Researcher: How does a nanobody grip a helical surface where greasy side chains lie among charged ones, many of them lysines? That is the problem posed by small ribosomal subunit protein uS2c from Bigelowiella natans.

The target sequence: MNFELKNFNTIRINKNQTILIKTTNLENSSKEDTYQFILKMLKAGVHFGHKIKKWNPKMSPFIYQKLQGIHIIDIIQSYTYLKKACKLVYSKSLTDNYNTFLFVGTKKQSPIPNSIFYHASRCNSFYINNKWLSGMLTNWENTTRSINTLKYLKVYQKTNMFSKLSMKTHSIIDKKKNRLEKYFGGIQNMTSLPSTVILVGQHNEITASKECRKLGINNITILDTDCNPEFVDLFIPANDDSSSSLNLILGELQVAINIGRQKFCENLKTWKNSSSILKQI

The starting nanobody: EVQLVESGGGLVQPGGSLRLSCAASGFTFSDNYMAWYRQAPGKGRELVAGIYPDDSTSYADSVKGRFTISRDNAKNTLYLQMNSLRPEDTAVYYCARDDYTWGSYRYTDHWGQGTLVTVSS

The predicted pose of the binder on its target:
């Protein structure tokens, strides 16, 4: 019977905290590089879960210990799952299709909406960071109509015909455009369904999760200790409450996406394609 | 060390079938994007089919419905089932591995030597 504890190395987090790292679950990267990245994850607070009473028991395999009334997430599993997620999004980004990725996170009064916007924008991907409307993906025809209406109103507001309308009509059109921008602005340039959705804050985004499952769209989710891992295809057990944890994880996904898009462009050049050259990401 | 060895190529009549195999070693097979490429005489290399780490697949439009990519993670083997073959499918077929080295933010690719598929009457 194999007992994983005998394959641990020890990292000191601060004066009063020590964590064990499972060395046999690490890939063949340099052990020093792996160690330094795990330290970066610890400094970002990736391992801090929720209060013990708020946990979902199905997260038990991903919890390392209890500390000061909260669960501590197993950082080795966070590392391993983040690595797998980065490899997946890299491979999915080997394409000229900018519609591949949709970042979703709408929990108000949290760092999630801002982190989603920041990282999606920096890898030429789409986002929903205000509110997920039921049917945004499963009723794609209706979503496309709303996107087209938004685009139309943005152009219409700049025309001479619009400037001649009454102040009441101006206000009605402005209100409609602002509402559509709020919900659809992050996907207004999306022309087809995504193949992969990156999701933060499972409890707020259960409708999006269900739509992905119905459509067969890959769902990558950051799961804290109060989440249900059975609802997702690929997850990263991690702290979803702190800005530093979210930005580290989403930042790694952002970089992986950008590198895969760069690789695709380089491959086309190497193969001396006679077709159109893909635009830069 | 990464090794990719293709097999299963040959001469086949139009409308026939072939199954290509690629034996892989030296890496974690299930974590990588694996693909089949082909290069016809006088043409550039083109992507035929790919299989992602989550086992989803993609196909070139010219082969959709006729070709099926699959893999057996227990045997570290990638497959390409080619049905309803046409003369324009004549090419050298390559197995390819594409890997993202997370941590160093780099990618590497590896290619097999290729296996020839000839479709003619």
């Amino acid at each position: 019977m194999n007992f994983e504890l005998k394959n641990f190395n020890t990292i000191r987090i601060n004066k009063n905290q020590t964590i064990l790292i499972k060395t046999t679950n690490l890939e063949n990267s340099s052990k020093e590089d792996t160690y330094q990245f795990i330290l970066k994850m610890l400094k970002a607070g990736v391992h801090f879960g929720h209060k013990i009473k708020k946990w979902n028991p199905k997260m038990s395999p991903f919890i390392y210990q209890k500390l000061q009334g909260i669960h501590i997430i197993d950082i080795i599993q966070s590392y391993t799952y983040l690595k797998k997620a980065c490899k997946l999004v890299y491979s999915k980004s080997l394409t000229d299709n900018y519609n591949t990725f949709l970042f979703v996170g709408t929990k108000k009064q949290s760092p999630i909406p801002n982190s989603i916007f920041y990282h999606a924008s920096r890898c030429n991907s789409f986002y929903i960071n205000n509110k997920w409307l039921s049917g945004m993906l499963t009723n794609w025809e209706n979503t496309t109509r709303s996107i087209n209406t938004l685009k139309y109103l943005k152009v219409y507001q700049k025309t001479n015909m619009f400037s001649k309308l009454s102040m009441k009509t101006h206000s009605i059109i402005d209100k409609k455009k602002n509402r559509l921008e709020k919900y659809f602005g992050g996907i207004q340039n999306m022309t087809s369904l995504p193949s992969t959705v990156i999701l933060v804050g499972q409890h707020n985004e259960i409708t999006a999760s269900k739509e992905c499952r119905k459509l067969g769209i890959n769902n990558i989710t950051i799961l804290d200790t109060d989440c249900n891992p059975e609802f997702v295809d690929l997850f990263i057990p991690a702290n979803d409450d702190s800005s530093s944890s979210l930005n580290l994880i989403l930042g790694e996904l952002q970089v992986a996406i950008n590198i895969g898009r760069q690789k695709f462009c380089e491959n086309l050049k190497t193969w001396k394609n006679s077709s159109s050259i893909l635009k830069q990401i | 060390e990464v090794q990719l060895v293709e097999s299963g190529g040959g001469l086949v009549q139009p409308g026939g079938s072939l199954r290509l195999s690629c034996a892989a070693s030296g890496f974690t097979f299930s974590d990588n994007y694996m693909a089949w490429y082909r290069q016809a005489p006088g043409k550039g290399r083109e992507l035929v089919a790919g299989i992602y780490p989550d086992d989803s697949t993609s196909y070139a439009d010219s082969v959709k419905g006729r070709f099926t990519i699959s893999r057996d993670n227990a045997k570290n083997t990638l497959y390409l089932q080619m049905n309803s073959l046409r003369p324009e499918d004549t090419a050298v077929y390559y197995c390819a591995r594409d890997d993202y080295t997370w941590g160093s933010y780099r990618y590497t690719d590896h290619w097999g030597q290729g296996t020839l598929v000839t479709v003619s009457s």

Modeller: It has to cover the nonpolar patches while leaving the charges either paired or in water. Every structure and binding effect here is a computed guess, and none is a measurement. Numbering is sequential along each chain, with no antibody scheme.

Researcher: The first round changes serine 56 to glutamate in CDR2, where the serine hydrogen-bonds to target Lys92. What is the expected outcome?

Modeller: Probably unchanged binding, so the starting design remains the current lead. Glu56 forms a salt bridge with target Lys92 and a hydrogen bond with target Asn218, perhaps only repaying the cost of shedding water.

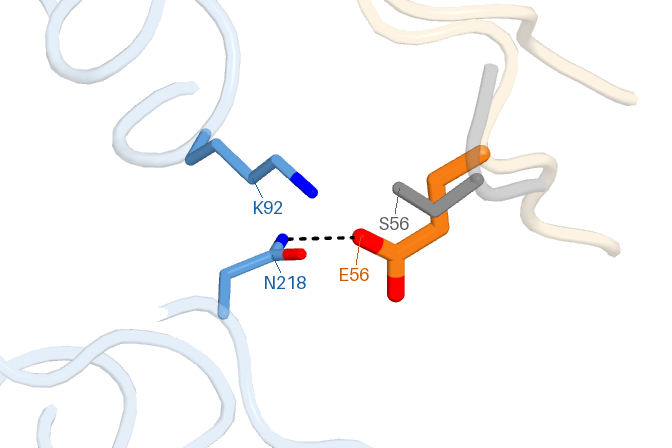
Serine 56 to glutamate, with the old side chain gray, the new one orange and target Lys92 and Asn218 blue. Throughout, dashed lines are the polar contacts of just the one model drawn; only those that persist from model to model count as bonds in the text.

Researcher: Take that same serine 56 to tyrosine, plus threonine 28 to lysine at a CDR1 position without steady contact. Does that undermine the current lead?

Modeller: Yes, predicted binding falls sharply. The nanobody can no longer be placed reliably, so contacts cannot tell us which mutation is responsible.

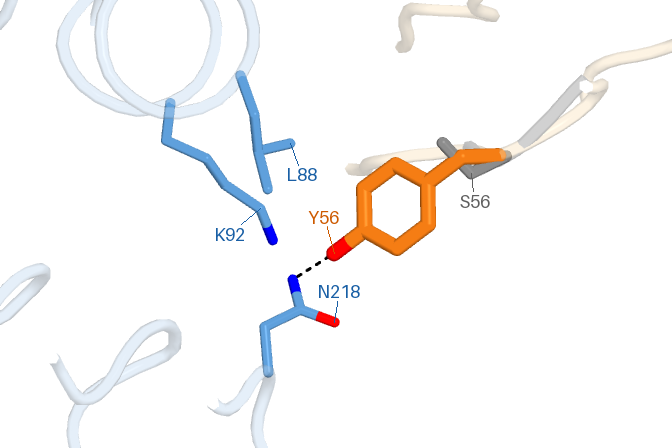
Serine 56 to tyrosine near target Leu88, Lys92 and Asn218, with the old binder laid onto the new pose.

Researcher: What's the likely effect of phenylalanine 27 to serine in CDR1 with proline 53 to serine in CDR2? The phenylalanine has no stable contact, and the proline grazes target Leu88 and Ser91.

Modeller: A slight predicted gain, making this the current lead. Ser27 stays unengaged and Ser53 grazes target Leu88. The nanobody shifts and loses contacts, including its Asp99 salt bridge to target Lys87, leaving the gain unexplained.

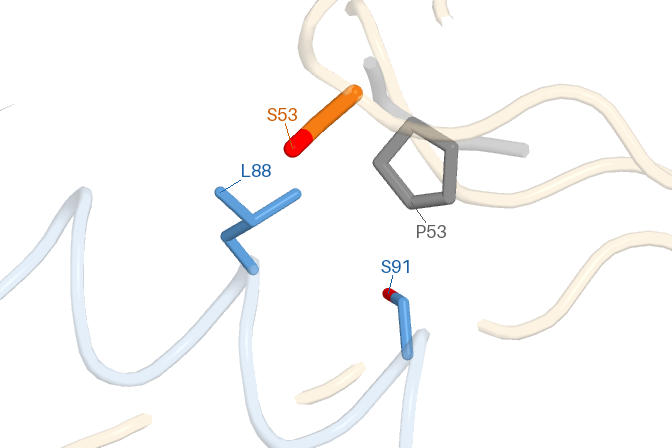
Proline 53 to serine beside target Leu88 and Ser91.

Researcher: Does returning serine 27 to phenylalanine, with threonine 108 to glutamate in CDR3, sacrifice strength? Neither old residue steadily touches the target.

Modeller: No, predicted strength is preserved, and the current lead stays. Neither replacement engages the target. Changes elsewhere may cancel: binder Gln39 meets target Leu278, for example, while binder Tyr107 loses its hydrogen bond to target Glu266.

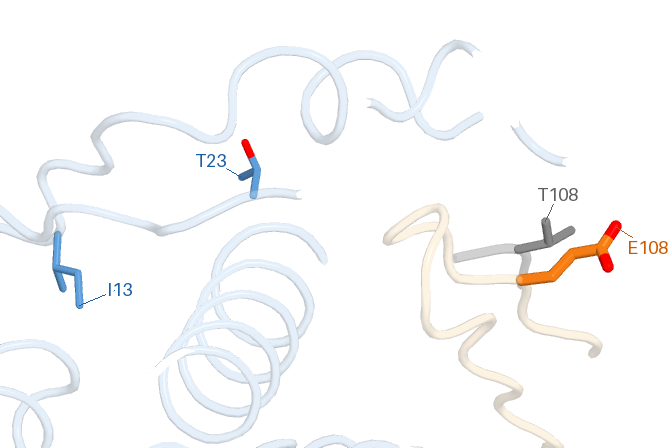
Threonine 108 to glutamate, shown with target Ile13 and Thr23.

Researcher: In CDR3, Tyr105 hydrogen-bonds to target Glu252 and rests against it, Val255 and Ile259, while binder Asp109 pairs with target Lys263. What should we expect from tyrosine 105 to leucine with aspartate 109 to serine?

Modeller: Greatly diminished predicted binding, with no trustworthy placement. Removing an aromatic hydrogen-bond donor and a charge together plausibly unseats the loop, though their shares cannot be separated.

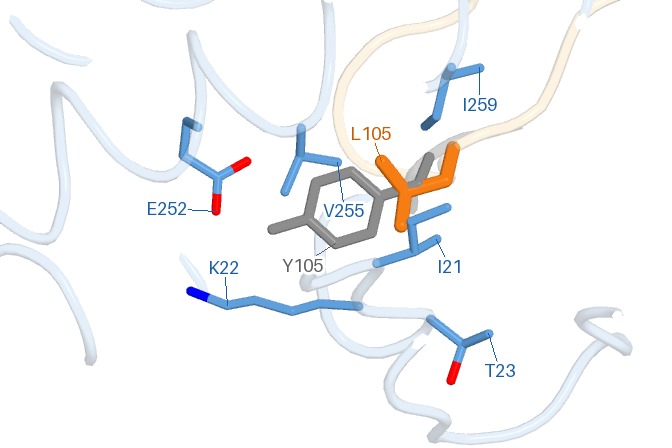
Tyrosine 105 to leucine among target Ile21, Lys22, Thr23, Glu252, Val255 and Ile259.

Researcher: In CDR1, Ser27 is unengaged and Asn32 brushes target Lys87. Does serine 27 to phenylalanine with asparagine 32 to glutamate undermine the current lead?

Modeller: No, it keeps pace in the predictions without replacing it. Phe27 makes no steady contact. Glu32 and Asp99 both form salt bridges to target Lys87, but binder Asp98 loses its bridge to target Lys263, possibly an even trade.

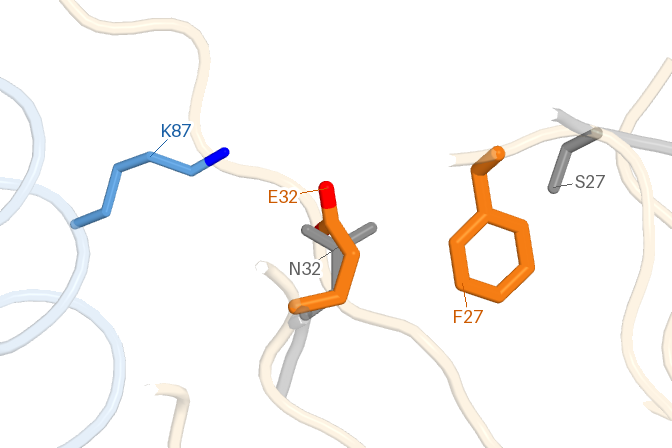
Asparagine 32 to glutamate and serine 27 to phenylalanine, with target Lys87.

Researcher: What's the likely effect of serine 27 to phenylalanine with glycine 50 to serine in CDR2? Both positions lack steady contacts.

Modeller: No real change is predicted, so the current lead holds. Both replacements remain unengaged. A shifted pose restores the bridge from binder Asp99 to target Lys87, perhaps offset by binder Tyr107 losing its bond to target Glu266.

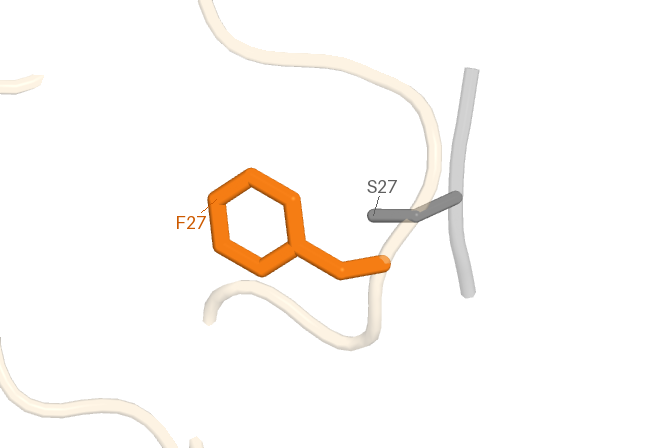
Serine 27 to phenylalanine, with the old binder laid onto the new pose and no target residue close enough to draw.

Researcher: Does serine 27 to phenylalanine with threonine 108 to serine, again at unengaged positions, sacrifice strength?

Modeller: No, predicted strength improves slightly, and both mutations carry forward. Neither makes steady contact, but as the nanobody shifts, its Asp99 regains target Lys87 and its Tyr100 regains target Cys86. Recovering these without losing others may explain the edge.

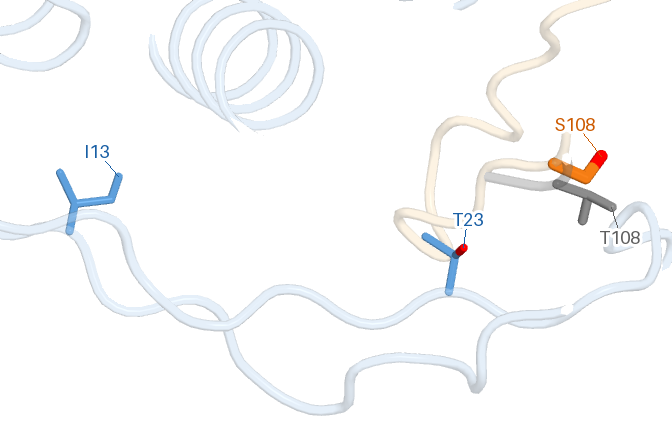
Threonine 108 to serine, shown with target Ile13 and Thr23.

Researcher: Neither Asn32 nor Ser108 now holds a target contact. What is expected from asparagine 32 to aspartate with serine 108 to threonine?

Modeller: Slightly diminished predicted binding, so neither is kept. Asp32 forms a salt bridge with target Lys87, and Thr108 stays unengaged. That lysine already pairs with binder Asp99, so another acid may add little, but the contacts don't explain a decline.

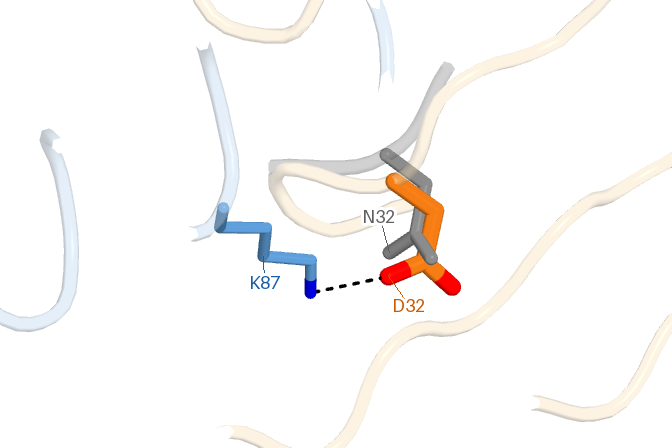
Asparagine 32 to aspartate beside target Lys87.

Researcher: Does arginine 97 to alanine with serine 108 to threonine undermine the current lead? Neither CDR3 residue has a steady target partner.

Modeller: Yes, modelled binding is weaker. The replacements find no partners either, and the nanobody moves, losing contacts with target Cys86, Lys87 and Ser275. Arg97 may brace the base of CDR3, though this round doesn't isolate it.

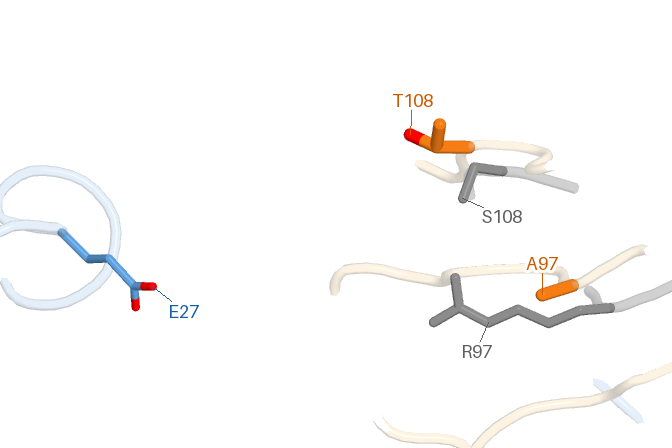
Arginine 97 to alanine and serine 108 to threonine, with target Glu27.

Researcher: What's the likely effect of threonine 101 to lysine with serine 108 to threonine? These CDR3 residues also lack stable contacts.

Modeller: A slight computed gain, giving a new current lead. Neither new side chain steadily touches the target, so the contacts offer no explanation.

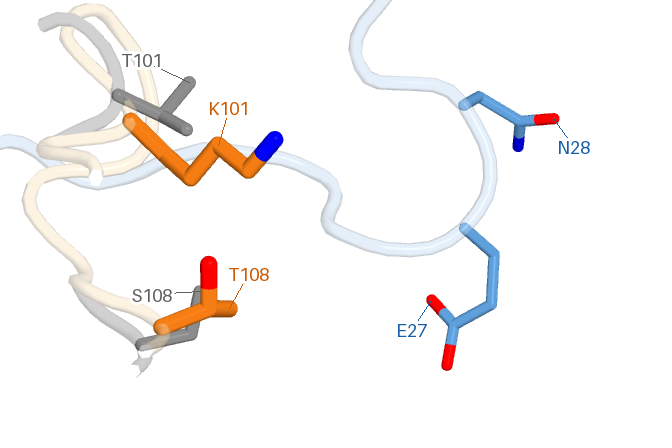
Threonine 101 to lysine and serine 108 to threonine, with target Glu27 and Asn28.

Researcher: Does combining glycine 50 to alanine, serine 53 to glutamate and serine 104 to lysine sacrifice strength? Gly50 is unengaged, Ser53 grazes target Leu88, and Ser104 in CDR3 skims target Ile21, Lys22, Thr24 and Leu26.

Modeller: No, predicted strength improves, and this becomes the current lead. In a shifted pose, Glu53 hydrogen-bonds to target Ser91 and Lys104 forms a salt bridge with target Asp33, while Ala50 stays unengaged. Longer side chains probably reach partners the serines cannot, but the credit belongs to the set.

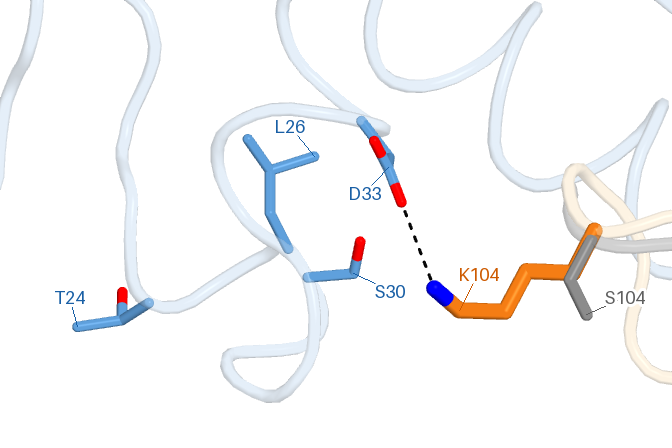
Serine 104 to lysine near target Thr24, Leu26, Ser30 and Asp33.

Researcher: Tyr107 in CDR3 lies against target Tyr90, Ile259 and Lys263. What is the expected outcome of tyrosine 107 to phenylalanine?

Modeller: Probably unchanged binding, so the current lead keeps tyrosine. Phe107 covers the same residues, suggesting that the hydroxyl is dispensable.

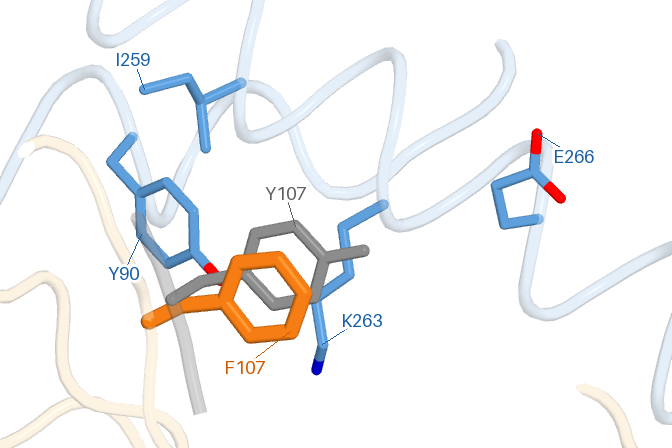
Tyrosine 107 to phenylalanine, with target Tyr90, Ile259, Lys263 and Glu266.

Researcher: Does tyrosine 107 to glutamine undermine what the current lead does at that same patch?

Modeller: Yes, predicted binding drops. Gln107 holds no steady contact, and the shifted nanobody loses polar links to target Lys92, Glu252 and Lys263. Since phenylalanine is tolerated, the patch probably needs a broad nonpolar ring that a flexible amide cannot replace.

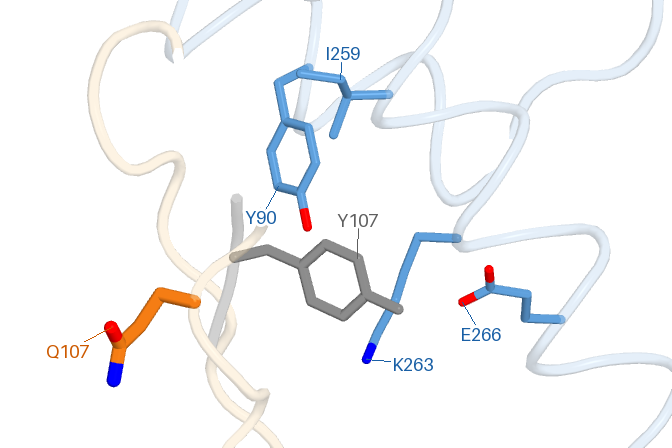
Tyrosine 107 to glutamine, with target Tyr90, Ile259, Lys263 and Glu266.

Researcher: Which design is best overall?

Modeller: The lead from round twelve, with a confidently modelled interface and far better predicted binding than the start. Its net mutations are glycine 50 to alanine, proline 53 to glutamate, threonine 101 to lysine and serine 104 to lysine.

Its sequence: EVQLVESGGGLVQPGGSLRLSCAASGFTFSDNYMAWYRQAPGKGRELVAAIYEDDSTSYADSVKGRFTISRDNAKNTLYLQMNSLRPEDTAVYYCARDDYKWGKYRYTDHWGQGTLVTVSS

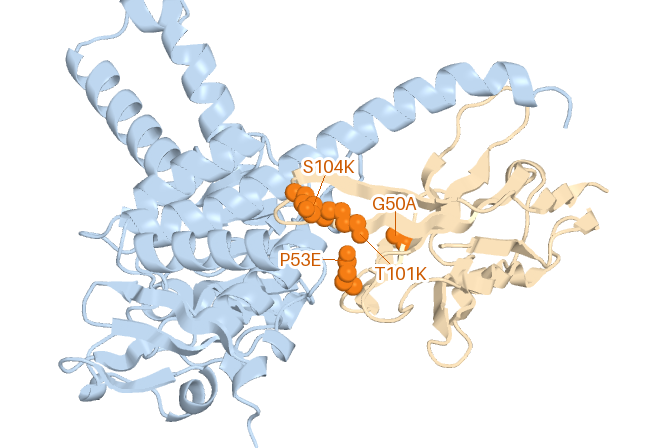
The final complex, with the target pale blue, the binder pale orange and side chains that differ from the start as orange spheres.

Researcher: What does this target want from a binder?

Modeller: The predictions favor an aromatic CDR3 against the target's helices: Trp102 by target Phe37, Tyr79 and Leu82, Tyr100 and a ring at 107 by target Tyr90 and Ile259, and Tyr105 by target Glu252 and Val255. Binder Tyr33 and Tyr52 meet target Ser91, while framework Tyr37, Arg45 and Trp111 cover target Trp271.

Around those rings they favor matched charges: binder acids at 98 and 109 for target Lys263, and at 99 for target Lys87. Glutamate 53 and lysine 104, introduced with alanine 50, extend the binder's reach to target Ser91 and Asp33. Extra acids at binder positions 32 or 56 show no predicted benefit.

They disfavor glutamine at 107 and these pairs: leucine 105 with serine 109, lysine 28 with tyrosine 56, and alanine 97 with threonine 108.